# Nanobody changes against a Psychrobacter BON domain-containing protein

Target, a BON domain-containing protein from Psychrobacter: MTQMHLRTAIFGSPRRTAIGVILMSSIVTTGCSTNYLTNSTEGTYGVPMTERTIPQRLLDRSIEHTVKINVYGLQENLQQTSRMSIDSFNSAVLLTGEVPTEAIKAEVSKVVGSMPDVRQVYNELTVGASKGYSATVHDGYITSKLMAKTAAANGVKASQIRAVTNNGVVYIMGRMTPTQQSHLIDIANSTVGITELVLLTTVVDDRGVKLGNDDIMYEDKSAVTP

Starting nanobody, numbered sequentially: EVQLVESGGGLVQPGGSLTLSCAASGFTNEVLEDAWYRQAPGKKRELVAGIKSSGGTNYMDSVKGRFTISRDNAKNSVYLQMNSLRAEDTAVYYCARLTRNPDTGILRMHWGQGTLVTVSS

Every binding verdict here is computed from a predicted structure; nothing is measured.

## CDR3 and its surroundings

Step 1. The variant with Leu98Arg, Arg100Glu and Arg108Asn is compared with the starting design, the first incumbent. Its predicted binding is far worse. In the incumbent, binder Arg108 forms salt bridges with target Glu124 and Glu196 and lies against Val198, while binder Leu98 and Arg100 make little contact. The variant cannot be placed reliably, so its contacts are unknown. Losing the salt bridges is a plausible cause, though the changes are not separated.

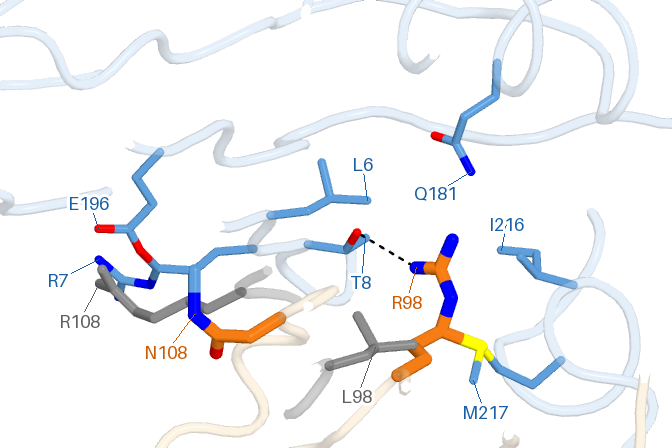
Arg108Asn and Leu98Arg, with old side chains gray, new ones orange, and target residues including Gln181, Glu196, Ile216 and Met217 blue. Here and below, any dashes link polar atoms that lie close in one sampled model; the text goes by what most predictions agree on, which may be fewer bonds.

Step 2. Consider Glu30Pro, Gly56Arg and Met109Phe. Relative to the incumbent, predicted affinity is raised, and all three are kept. Binder Phe109 retains the backbone hydrogen bond to target Leu197, and now packs against that leucine as well as helical Ile185. In CDR2, Arg56 gains a salt bridge to target Glu219 and contact with Thr225. Binder position 30 stays out of contact, and the pose moves, costing binder Trp111 its hydrogen bond to target Asn189. The ring, the new charge or both could explain the gain.

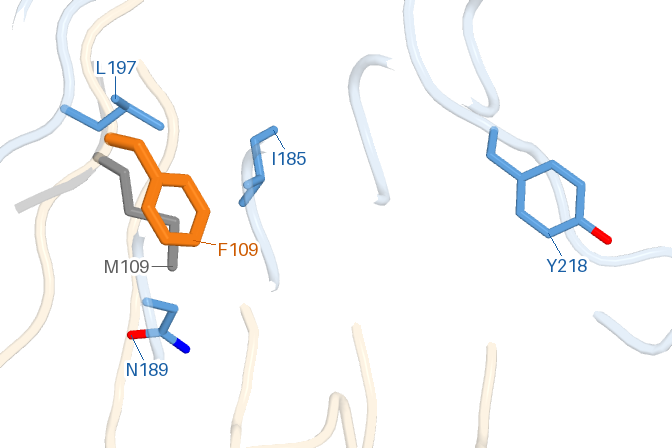
Met109Phe with target Ile185, Asn189, Leu197 and Tyr218.

Step 3. Modelling Leu98Trp with Arg100His suggests essentially unchanged binding, and the incumbent stays. Where leucine had no stable partner, binder Trp98 reaches target Ile185, Leu199 and Met217 in a shifted pose. Binder His100, however, gives up arginine's hydrogen bond to target Asn213. The hydrophobic gain and polar loss may cancel.

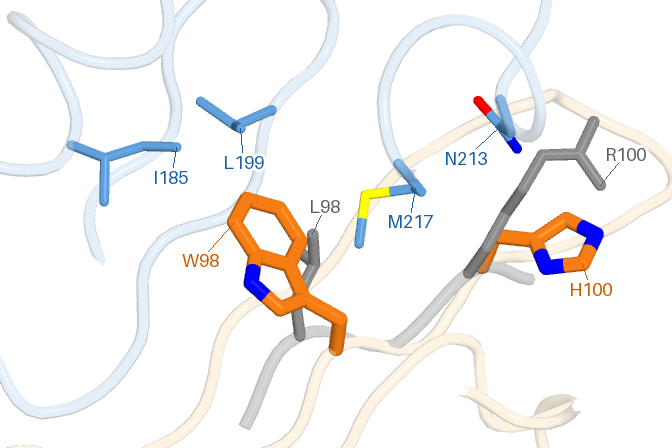
Leu98Trp and Arg100His with target Ile185, Leu199, Asn213 and Met217.

Step 4. Computationally, the binder carrying Arg108Val binds far less favorably than the incumbent. Valine still touches target Glu196 and Val198, but the salt bridges to Glu124 and Glu196 vanish. The pose shifts, and a new salt bridge from binder Arg56 to target Asp220 does not compensate. This single change isolates position 108 and suggests that the two glutamates need a long, positive partner, consistent with step 1.

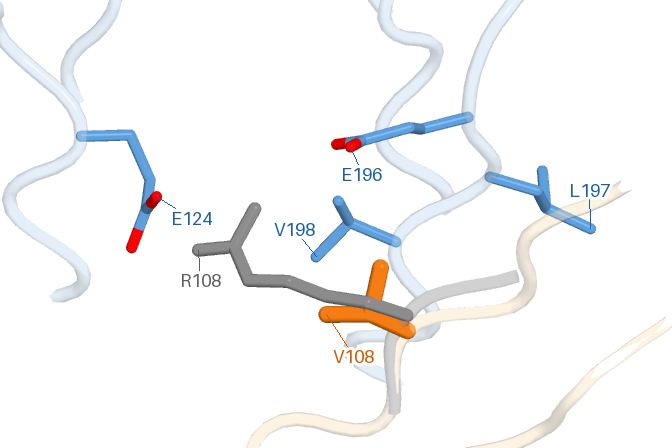
Arg108Val with target Glu124, Glu196, Leu197 and Val198.

Step 5. The Ile106Leu and Leu107Val variant is set against the incumbent. Its modelled binding is far worse. Binder Leu106 keeps target Tyr122 and Leu200 and adds Glu124 and Val198. Binder Val107 keeps the backbone hydrogen bond to target Leu199 and the packing with Leu199 and Ile216. The binder repositions, but the contacts do not explain the drop. Even conservative changes that add contacts can fare badly.

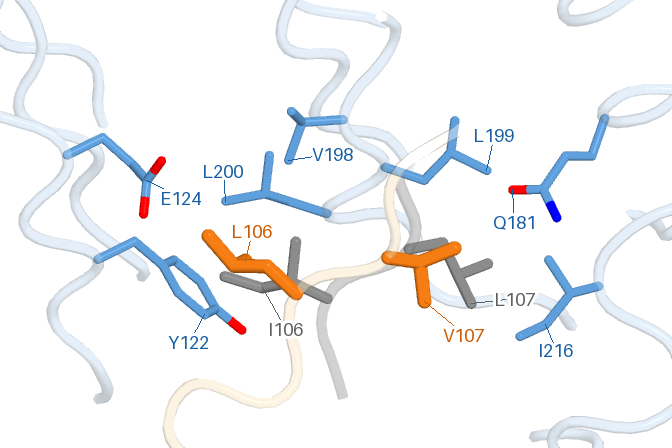
Ile106Leu and Leu107Val with target Tyr122, Glu124, Val198, Leu199, Leu200 and Ile216.

## Around the target's C-terminal loop

Step 6. Consider Arg56Ser with Leu107Phe. Expected affinity is lowered, and neither is kept. Binder Ser56 loses the salt bridge to target Glu219 and the contact with Thr225. Binder Phe107 holds its backbone bond to target Leu199 but, in an altered pose, packs against Asn213 and Ile216 instead of Leu199 and Ile216. Either the missing charge or the bulkier ring could be responsible.

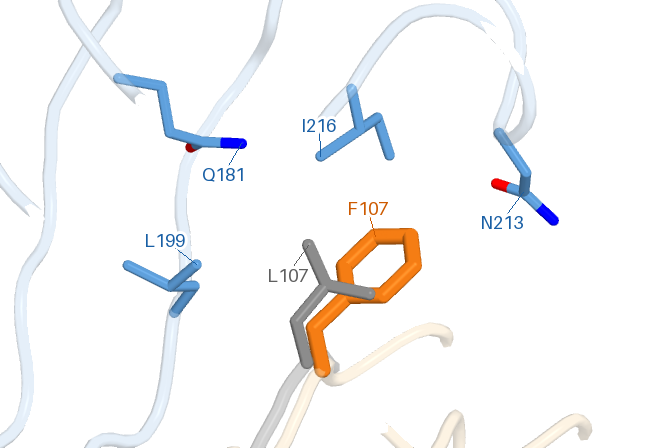
Leu107Phe with target Gln181, Leu199, Asn213 and Ile216.

Step 7. Modelling Glu33Ile with Leu107Gln suggests better binding, and this becomes the incumbent. In CDR1, Glu33 had no lasting contact, whereas Ile33 rests against target Met217 and Tyr218, which plausibly suit a hydrocarbon better than a carboxylate. Binder Gln107 keeps the backbone bond to target Leu199 but sheds leucine's packing. As the pose adjusts, binder Leu32 meets target Asn213, binder Leu47 meets target Tyr218, and binder Lys52 hydrogen-bonds to the backbone of target Asp214. A closer fit to this loop may underlie the joint gain.

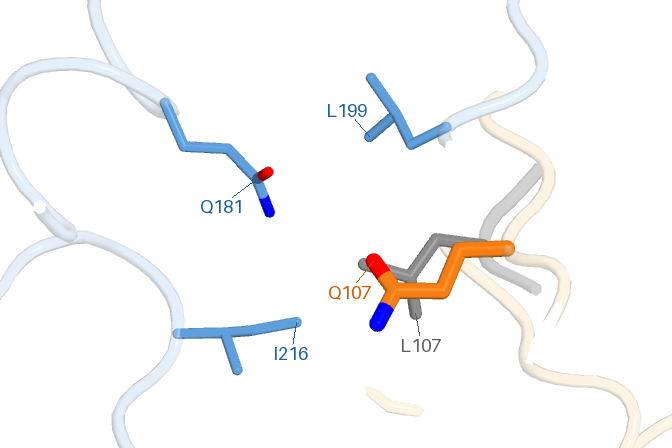
Leu107Gln with target Gln181, Leu199 and Ile216.

Step 8. Computationally, the binder carrying Gly55Asp, Arg56Glu and Thr104Leu binds unfavorably compared with the incumbent. In the incumbent's pose, binder Arg56 now pairs with target Asp214 and Asp215. Glutamate loses both salt bridges, and binder Asp55 finds no partner. Hydrogen bonds from binder Lys52 to the target Met217 backbone and from binder Ser54 to target Asp214 also go. Binder position 104 only grazes the target either way. Adding acids near an acidic loop is the likeliest problem.

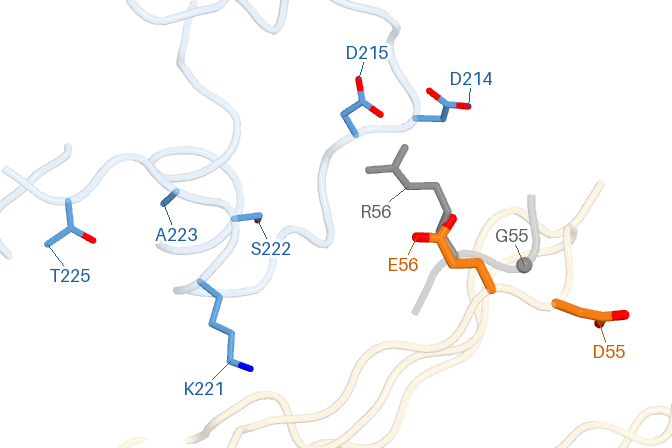
Arg56Glu and Gly55Asp with target residues including Asp214, Asp215 and Lys221.

Step 9. The Asn58Val variant is assessed against the incumbent. Its predicted binding is better, and the change is carried forward. Both side chains at this CDR2 position lie against target Tyr218, but valine probably offers the ring a better nonpolar surface. Elsewhere, binder Gln107 gains a hydrogen bond to target Gln181, and binder Arg100 gains one to target Asn213 while nearing the like charge of target Lys210. The improvement belongs to this change, though part may be indirect.

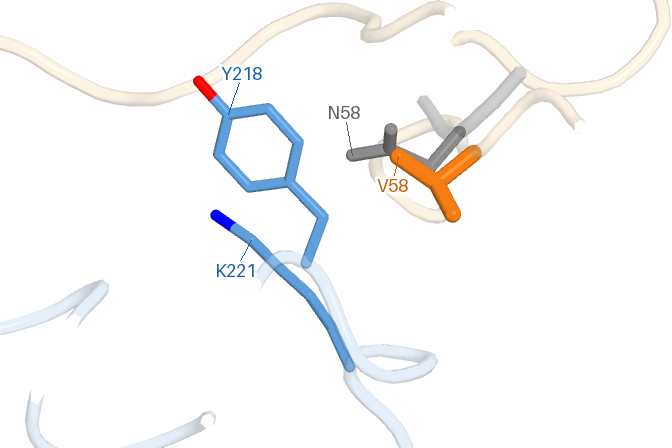
Asn58Val with target Tyr218 and Lys221.

Step 10. Consider Asn101Asp with Gln107Leu. Computed affinity falls below the incumbent's. Binder position 101 has no regular contact in either form. Restoring leucine at 107 adds packing with target Ile216 but removes hydrogen bonds to Gln181 and Thr201. Binder Lys52 also loses its bond to the target Met217 backbone. Glutamine's amide may be worth more than the packing in this pose, although an effect of the added acid cannot be excluded.

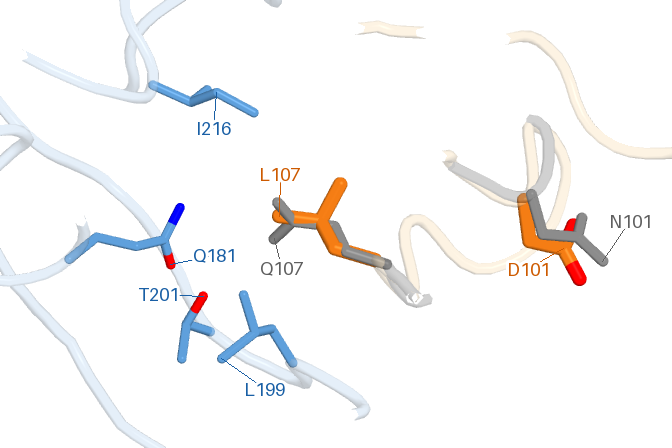
Gln107Leu and Asn101Asp with target Gln181, Leu199, Thr201 and Ile216.

Step 11. Modelling Ser53Glu with Arg56Ser suggests poorer binding. Binder Ser53 only brushes target Asp214, and glutamate puts a negative charge beside it. Binder Ser56 meanwhile forfeits the salt bridges to target Asp214 and Asp215. As in step 8, making CDR2 more negative appears to trade attraction for repulsion.

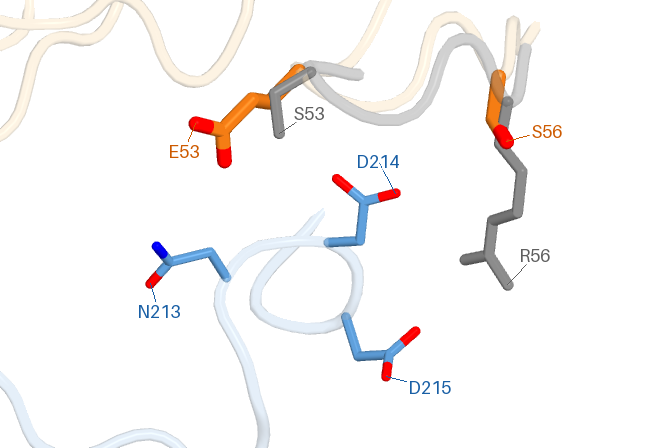
Arg56Ser and Ser53Glu with target Asn213, Asp214 and Asp215.

## Across the target's loop, strands and helix

Step 12. Computationally, the binder carrying Gly50Leu and Thr104Phe binds less well than the incumbent. Binder Phe104 gains packing with target Tyr122 but loses threonine's backbone hydrogen bond to Gln120. Binder Leu50 skims target Met217, where glycine skimmed Tyr218. That tyrosine loses its packing with binder Ile33 and its hydrogen bond with binder Tyr37, so extra bulk at 50 may disturb its seat.

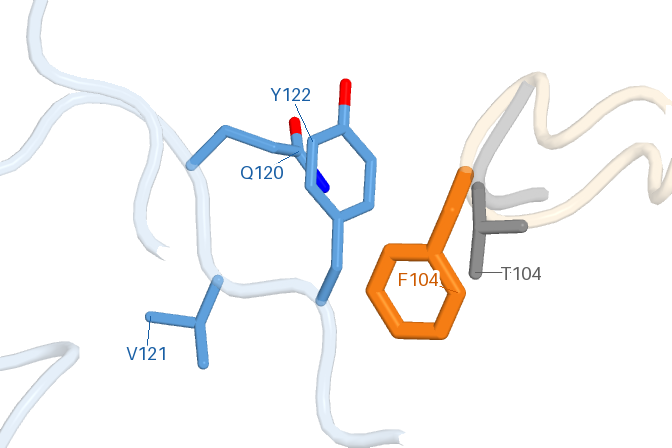
Thr104Phe with target Gln120, Val121 and Tyr122.

Step 13. The Lys52Ile, Gln107Thr and Phe109Tyr variant is weighed against the incumbent. Its predicted binding is far worse. Binder Ile52 touches target Asp214 and Met217 but cannot donate lysine's hydrogen bonds to their backbones. Binder Thr107 bonds to the target Leu199 backbone without reaching Gln181 or Thr201. Binder Tyr109 keeps target Ile185 and Leu197 but loses Asn189. The pose moves, and target Tyr218 parts from binder Ile33, Tyr37 and Leu47. No single change can be assigned these scattered losses.

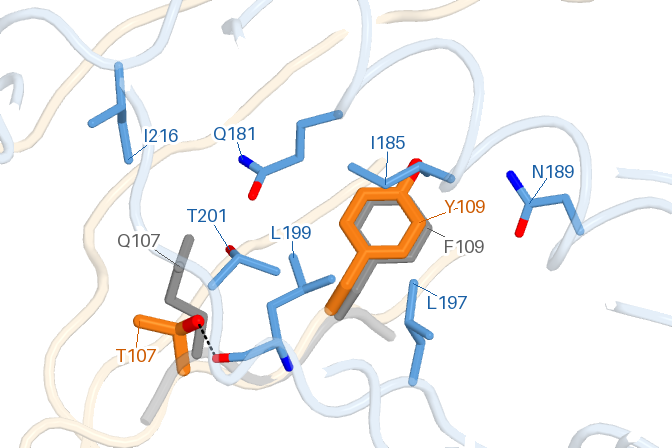
Phe109Tyr and Gln107Thr with target Gln181, Ile185, Asn189, Leu197, Leu199 and Thr201.

Step 14. Consider Ile33Tyr, Gln107Leu and Phe109Leu. Modelled affinity is greatly lowered. Binder Tyr33 loses isoleucine's hold on target Met217 and Tyr218, perhaps because it is too large, and binder Tyr37 and Leu47 also release the target tyrosine. Binder Leu107 again lacks glutamine's side-chain hydrogen bonds. The smaller binder Leu109 keeps target Leu197 but no longer reaches Ile185 or Asn189. A new salt bridge from binder Lys52 to target Glu219 does not offset this.

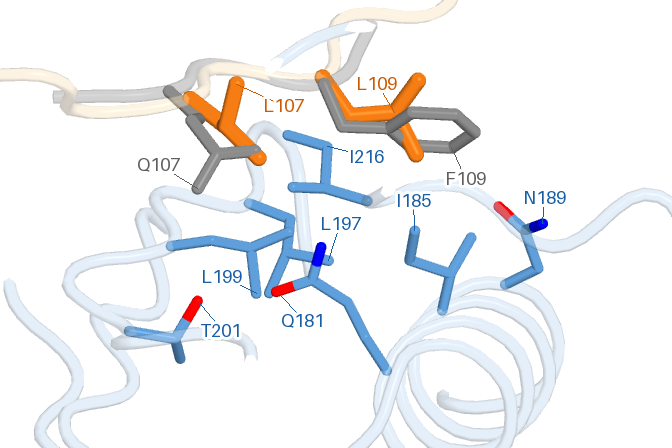
Gln107Leu and Phe109Leu with target Gln181, Ile185, Asn189, Leu197, Leu199 and Thr201.

Step 15. Modelling Leu32Thr, Lys52Asn and Ile106Phe suggests much poorer binding. In the incumbent, binder Leu32 touches target Asn213, binder Lys52 bonds to the target loop's backbone, and binder Ile106 sits against target Tyr122 and Leu200. The variant yields no trustworthy arrangement to compare. Shorter reach at 52 or crowding at 106 is possible, but remains conjecture.

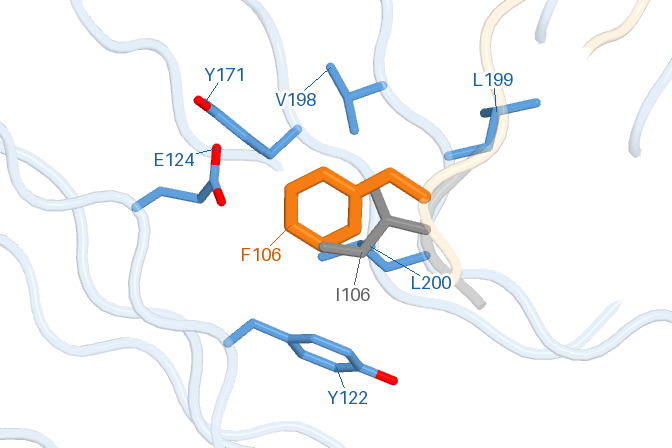
Ile106Phe with target residues including Tyr122, Glu124, Val198 and Leu200.

## The whole interface

The best design comes from step 9 and is predicted to bind far better than the start, with a confidently modelled interface. It carries Glu30Pro, Glu33Ile, Gly56Arg, Asn58Val, Leu107Gln and Met109Phe.

Final nanobody: EVQLVESGGGLVQPGGSLTLSCAASGFTNPVLIDAWYRQAPGKKRELVAGIKSSGRTVYMDSVKGRFTISRDNAKNSVYLQMNSLRAEDTAVYYCARLTRNPDTGIQRFHWGQGTLVTVSS

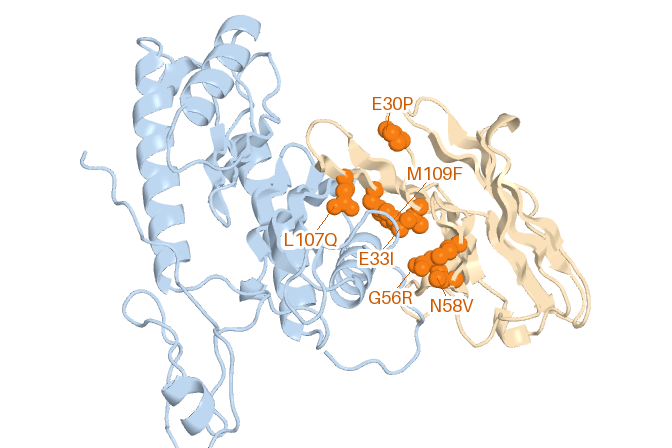
The final complex, with the target pale blue, the binder pale orange, and side chains that differ from the start as orange spheres.

The predictions favor a CDR3 whose backbone at 107 and 109 pairs with target Leu199 and Leu197. The clearest side-chain requirement is binder Arg108, facing target Glu124 and Glu196. Evidence from combined changes also favors binder Ile106 against target Tyr122 and Leu200, binder Gln107 bonding to target Gln181 and Thr201, and binder Phe109 spanning target Ile185 and Leu197.

At the target's loop, the predictions favor compact hydrophobic residues around Tyr218: binder Val58, supported by a single change, and Ile33, alongside framework Leu47 and a hydrogen bond from Tyr37. They also favor positive, hydrogen-bonding side chains at binder 52 and 56, near target Asp214 and Asp215.

They disfavor removing the charge at binder 108. In combined changes, they also disfavor acids at binder 53, 55 and 56, extra bulk at 33 or 50, and reshaping Ile106 or Phe109, even with similar residues.